Q: What is the target?

A: Protein-L-isoaspartate carboxylmethyltransferase from Microbacterium, or possibly one domain of it.

Q: Here is the target sequence: MPFRSKDTLSAWLDEFAASGTGGGAVAFVADQDPVDGVDSGLVIFPLANATTSVYLAPIAVGVPDWRVTFEAQPEVTELSPDSVYDLCREISHAADLCAFLQRKSVEHMAQLAAEAQS

And the starting design, an 83-residue minibinder: SRAERIREKLERVRRYKENAEEEFDAVLRNRFGGDSSALNTESARDLARYTKGMSEDELQEFYRKVMRALDRLEARYERELAQ

Modelled complex:
């Protein structure tokens, strides 16, 4: 069973949403068929106020650390000051989600290690 | 090897794209296309829940942004494989 399956990530996103820290942001958990012993995770975080593609993923298989990736922007973006503030809020929410997923990953890994020792 | 690991990542991203396309199609058909039976997988039902309240235009924009992100990730791995 994969460490960070779609079901596990979806449950973590539900928990994050219930906490109220995400500000109502919608993220997409990419669905991958489970592969025994394969750890994966991909969460797409679309921005309303930018064309830049943003996604969250662990830095490597089996590693609890997550990163936010900002892909190269394909077009010039011009924003009003208010839209820039809105973009800042979106980026802050992406960081909060990334930190949350990292915390859940660390906790889950520790739980699995403790279970293996018993 | 490096090349084998990159090919695995590419295959994974292509599967993500196929699954995402099916899920969004199911939600769009169910919500705006009159197909009450379209949400026949748990993944499609989850997506419908996450996107509840979106207009058709908002949902299509969300889909476009998701697929663009996956296209960009695929292109990155393709470039890495060619190196």

Where does it sit?

A: Its three helices cover a hydrophobic patch formed by target V26, F28, L42, I44 and P46, bordered by acidic residues including D14, D31, D33 and E71. All structures and binding changes here are computed predictions, not laboratory observations.

Q: The start is our reference until a candidate beats it. Binder R76 hydrogen-bonds to target Y55 and forms a salt bridge with E71. Good or bad for binding: R to M at position 76?

A: Very bad, the predictions say. No reliable bound arrangement emerges, probably in part because methionine supplies neither arginine's charge nor its hydrogen-bond donors.

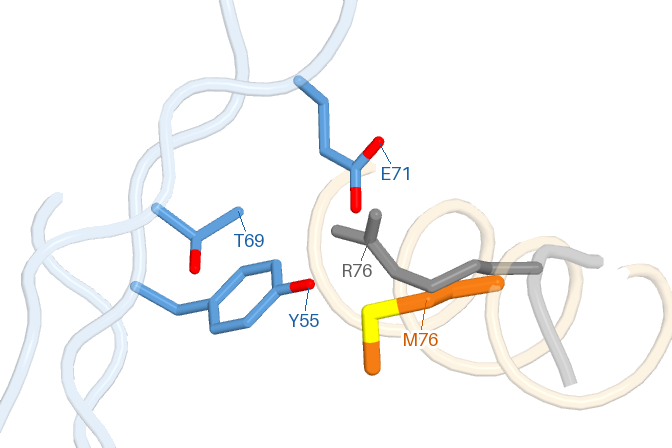
R to M at position 76, overlaid on the reference pose, with the old side chain gray, the new one orange, and target Y55, T69 and E71 blue. These views use one predicted model apiece and draw its polar contacts as dashes; the description keeps to bonds found in a majority of the models.

Q: Binder A69 touches target I44, and binder L73 touches target L42 and Y55. Does A to H at position 69, with L to Y at position 73, raise binding?

A: It doesn't; it sharply lowers predicted binding. The binder cannot be placed with confidence. Larger rings may crowd the patch, though either mutation could be responsible.

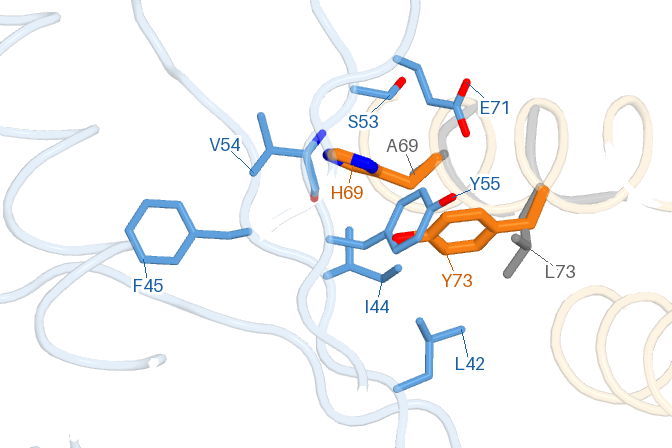
A to H at position 69 and L to Y at position 73, overlaid on the reference pose near target L42, I44 and Y55.

Q: Binder R15 and R49 form salt bridges with target D33 and D14, respectively. Would R to K at position 15, plus R to E at position 49, be a gain or a loss?

A: A predicted gain, and this becomes the reference. Binder K15 still touches target D33, while binder E49 has no steady partner. Binder Y50 now lies against target V26 and A27, hydrogen-bonding to the latter's backbone. That may explain the gain, but neither mutation can take sole credit.

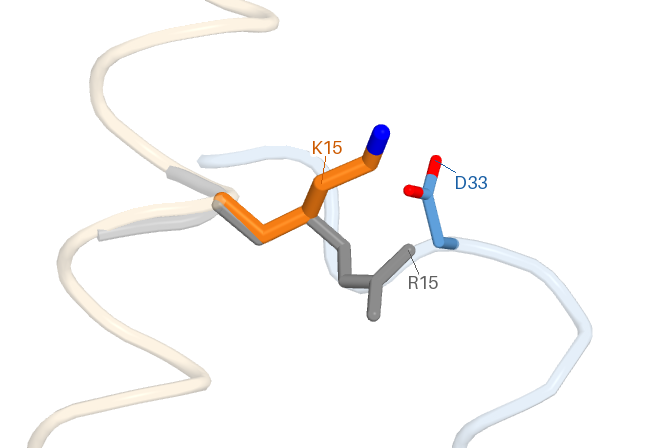
R to K at position 15, beside target D33.

Q: Binder K65 rests on target P46 and hydrogen-bonds to the backbone of target L47. Rank K to I at position 65 against the reference: which binds more strongly?

A: The reference is predicted to, by far. The candidate has no dependable placement, perhaps because isoleucine's side chain cannot make that hydrogen bond.

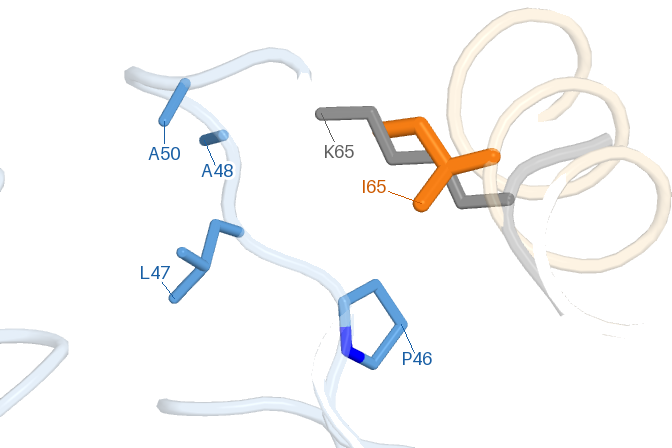
K to I at position 65, near target P46, L47 and A48.

Q: Binder Y16 contacts target A30, D31, Q32 and L42. Does Y to H at position 16, with K to W at position 65, retain, exceed or fall short of the reference's binding?

A: It falls far short in the prediction, with no trustworthy complex. Losing the lysine again is a plausible cause, although the histidine may contribute.

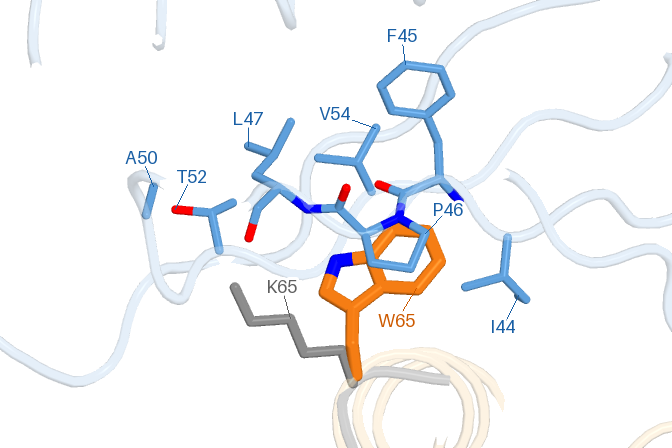
K to W at position 65, overlaid on the reference pose near target P46, L47 and T52.

Q: Binder E23 pairs with target K6 but lies near the like-charged D31; binder V66 touches target F28 and I44. Up, down or flat: binding after E to N at position 23 and V to R at position 66?

A: Far down, as modelled, and the binder's position is uncertain. Burying a charge in the hydrophobic patch could be costly, as could losing the salt bridge.

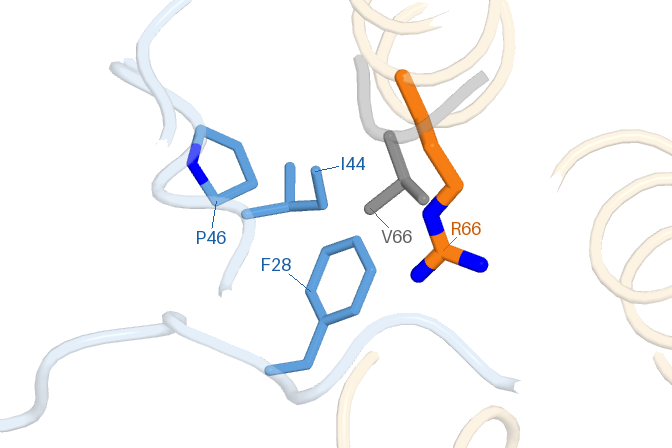
V to R at position 66, near target F28, I44 and P46.

Q: Binder Y50 meets target V26 and A27, and binder K65 meets target P46 and L47. Good or bad: Y to F at position 50 with K to F at position 65?

A: Predicted to be very bad, without a convincing bound structure. Both side chains lose their hydrogen-bonding groups. Different hydrophobic replacements for K65 share this result, suggesting that its amine matters.

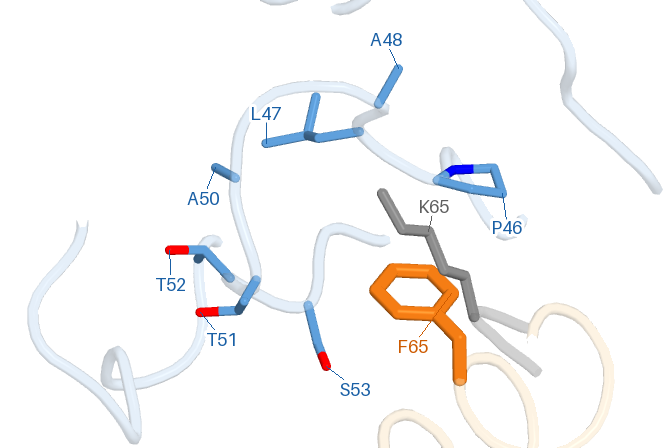
K to F at position 65, near target P46, L47 and T51.

Q: Binder L73 sits against target L42 and Y55. Say whether L to M at position 73 raises binding.

A: It does, by a large predicted margin, making this the reference. Methionine keeps the same partners, while binder R68 gains a salt bridge to target E75 and binder R76 settles against target E71. A flexible, unbranched chain may let the helix seat better.

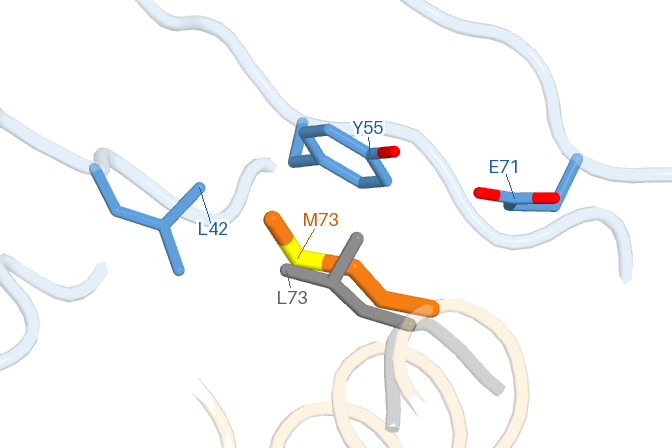
L to M at position 73, near target L42, Y55 and E71.

Q: Binder Y50 touches target V26 and A27 and bonds to the A27 backbone. Would Y to K at position 50 be a gain or a loss?

A: A computed gain, and it is carried forward. The lysine switches partners, hydrogen-bonding to the side chain and backbone of target S10 and pairing with D14. Binder D46 also bonds to target S10, though it nears the like-charged D14. These links apparently outweigh the salt bridges lost by binder K15 and R68.

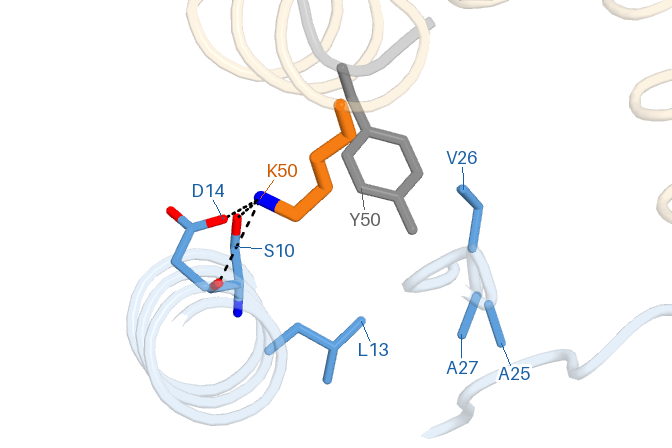
Y to K at position 50, near target S10, D14, V26 and A27.

Q: Binder V66 nestles against target F28 and I44. Which binds more strongly, V to L at position 66 or the reference?

A: The reference, by a wide modelled margin. The candidate finds no reliable fit, suggesting that shape matters here as well as hydrophobicity.

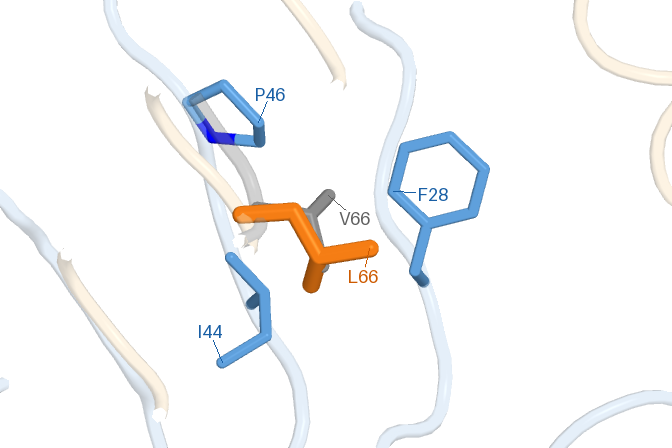
V to L at position 66, near target F28, I44 and P46.

Q: Binder R76 engages target Y55 and E71. Does R to S at position 76 retain, exceed or fall short of the reference's binding?

A: It is predicted to fall short. Serine makes no lasting contact, and binder R72 also slips off target E71. The short, neutral side chain presumably cannot replace arginine's reach and charge.

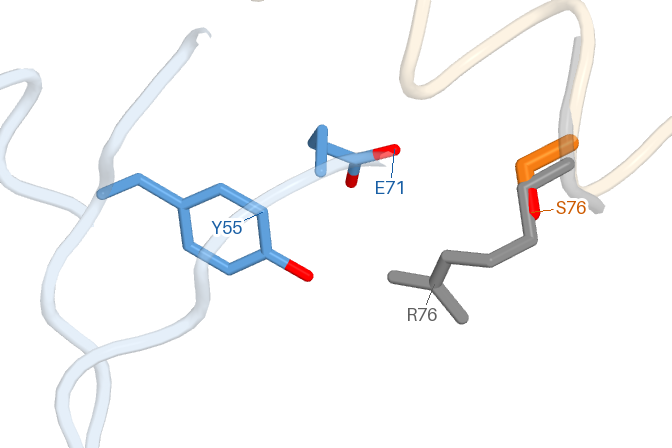
R to S at position 76, near target Y55 and E71.

Q: Binder K50 holds target S10 and D14, and binder V66 touches target F28 and I44. Up, down or flat after K to Y at position 50 and V to I at position 66?

A: Down, in the prediction. Tyrosine returns to target V26 and A27, and the bonds to S10 and D14 disappear. Isoleucine keeps valine's partners and adds target P46. Undoing the earlier gain could explain the loss, so isoleucine's own effect is unclear.

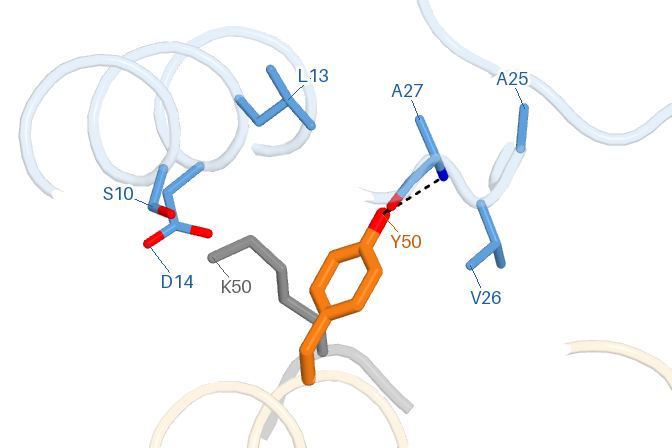
K to Y at position 50, near target S10, D14, V26 and A27.

Q: Binder Y16 covers target A30 through Q32 and L42, and binder A20 touches target F28. Good or bad: Y to N at position 16 with A to E at position 20?

A: Very bad for predicted binding. Asparagine touches only target D31. Glutamate keeps target F28 and bonds to the D31 backbone, but brings like charges together. Binder N19, S43 and D46 lose hydrogen bonds. Repulsion and reduced packing may both contribute.

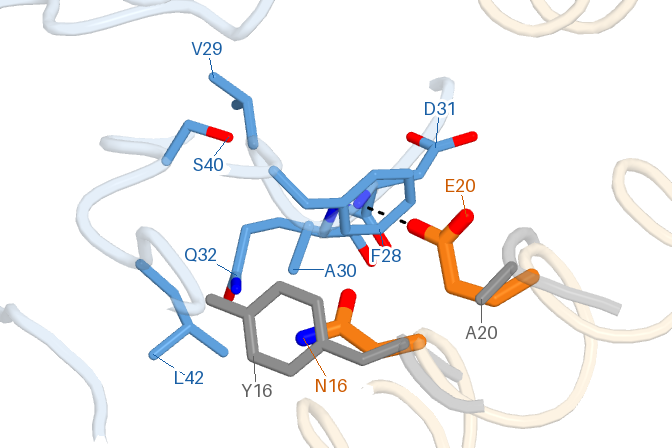
Y to N at position 16 and A to E at position 20, near target F28, D31 and Q32.

Q: Binder R72 hydrogen-bonds to target S53 and the T51 backbone, and leans on E71. Does R to F at position 72 raise binding?

A: It doesn't; computed binding drops. The ring touches target E71 and P74, which probably fails to repay the lost hydrogen bonds.

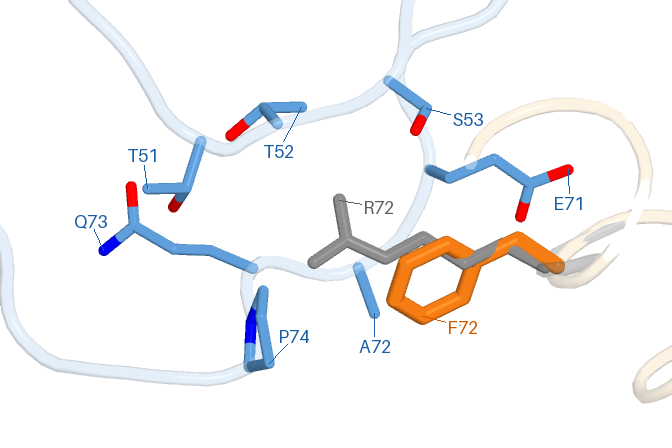
R to F at position 72, near target T51, S53, E71 and P74.

Q: Besides its packing, binder Y16 hydrogen-bonds to target Q32. Would Y to I at position 16 be a gain or a loss?

A: Neither, as predicted. Isoleucine keeps contact with target A30 and Q32, and binder K50 picks up target L13. The ring and its hydrogen bond seem dispensable when some packing remains.

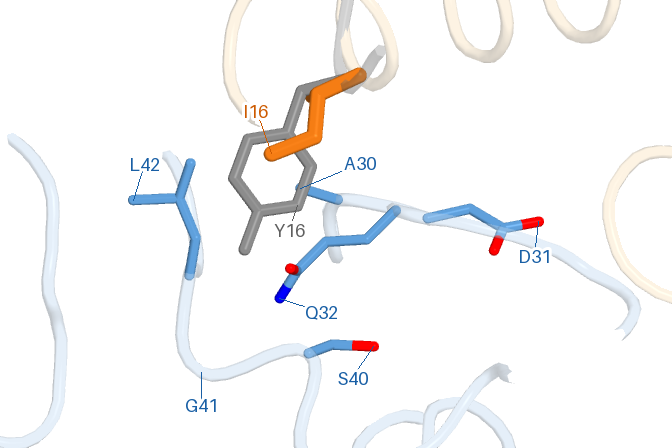
Y to I at position 16, near target A30, D31, Q32 and L42.

Q: Binder R72 reaches target T51, S53 and E71, and binder M73 touches target L42 and Y55. How does R to F at position 72, with M to Q at position 73, rank against the reference?

A: The reference is expected to bind far more strongly. Phenylalanine touches target S53 and E71, and glutamine keeps methionine's partners, but binder N19 and S43 lose bonds to target D31. The drop exceeds that for phenylalanine alone, suggesting that a polar amide suits position 73 poorly.

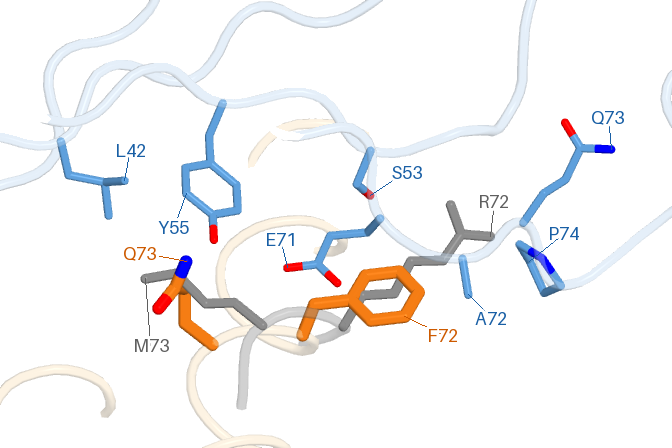
R to F at position 72 and M to Q at position 73, near target L42, S53, Y55 and E71.

Q: Binder L47 rests against target F28. Does L to W at position 47 retain, exceed or fall short of the reference's binding?

A: Modelled binding falls short. Tryptophan adds target V26 and A27, but binder S43 loses its bond to target D31, and binder K50 its bond to the target S10 backbone. The bulk may displace the helix.

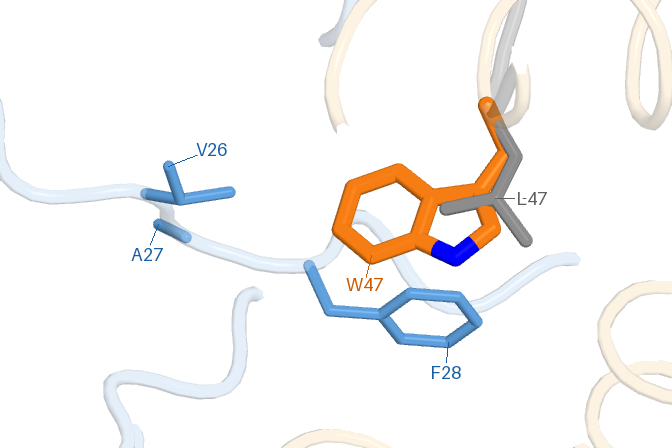
L to W at position 47, near target V26, A27 and F28.

Q: Binder V66 faces target F28 and I44, and binder R72 bonds to target T51 and S53. Up, down or flat after V to Y at position 66 and R to H at position 72?

A: Steeply down, by prediction, with no credible docked arrangement. Tyrosine may be too large and histidine too short, but their effects cannot be separated.

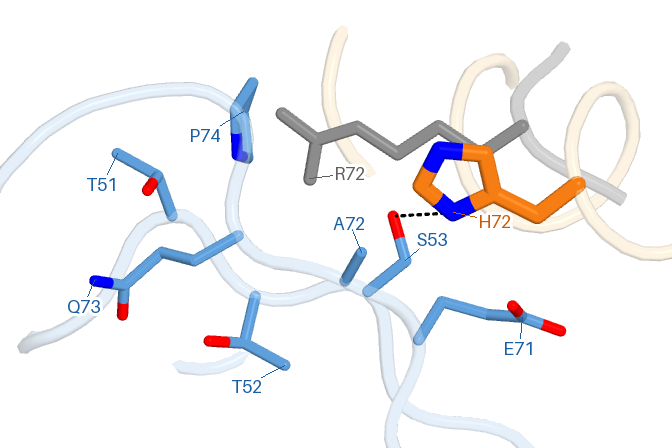
R to H at position 72, near target T51, S53 and E71.

Q: Binder Y16 lies along target A30, D31, Q32 and L42. Good or bad: Y to W at position 16?

A: Neither; predicted binding is about the same, so the reference stays. Tryptophan keeps those contacts and the hydrogen bond to target Q32, and binder K15 regains its salt bridge with target D33. There appears to be room for a larger ring, but little reward.

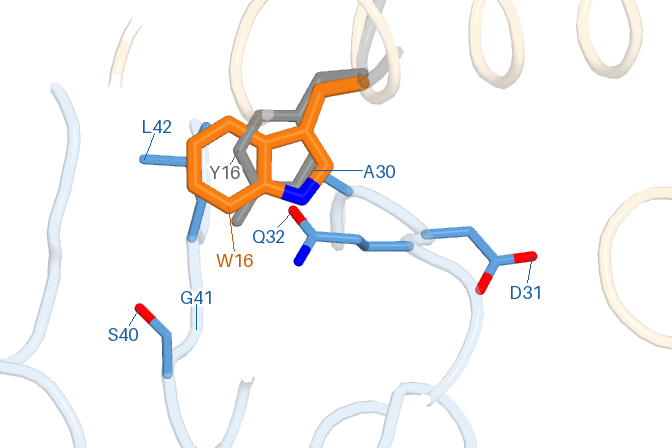
Y to W at position 16, near target A30, D31, Q32 and L42.

Q: Which design comes out best overall?

A: The one carrying R to K at position 15, R to E at position 49, Y to K at position 50 and L to M at position 73. It is predicted to bind far better than the start, with a confidently modelled interface. Its sequence is: SRAERIREKLERVRKYKENAEEEFDAVLRNRFGGDSSALNTESARDLAEKTKGMSEDELQEFYRKVMRALDRMEARYERELAQ

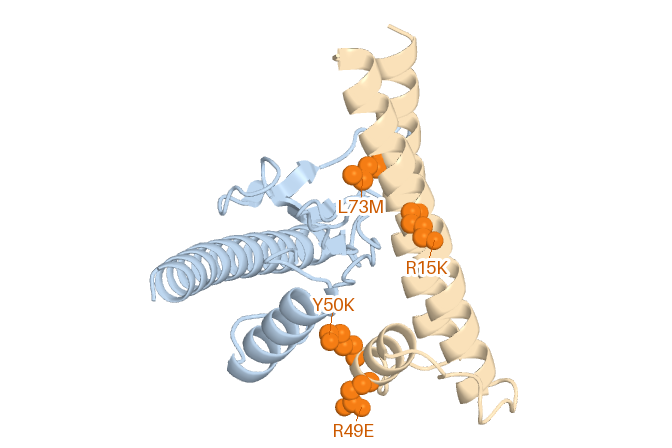
The whole final complex, with the target pale blue, the binder pale orange and side chains that differ from the start as orange spheres.

Q: What does this target want from a binder?

A: The predictions favor a closely fitted hydrophobic center. Binder A20, F24, L47, F62 and V66 surround target F28, while binder A69 and L70 cover target I44. Valine is preferred to leucine at 66, and methionine to leucine at 73, against target L42 and Y55.

Around that center, they favor long, positive hydrogen-bond donors: lysine at 50 for target S10 and D14, lysine at 65 for the target L47 backbone, arginine at 72 for target T51 and S53, and arginine at 76 for target Y55 and E71. Binder position 16 is more forgiving, accepting tyrosine, isoleucine or tryptophan.

They disfavor trading those donors for hydrophobic or short side chains, and adding bulk at binder position 47. Less certainly, since these mutations come in pairs, they argue against large or charged residues at 66, rings at 69 and 73, a polar amide at 73, and an acid at 20 beside target D31.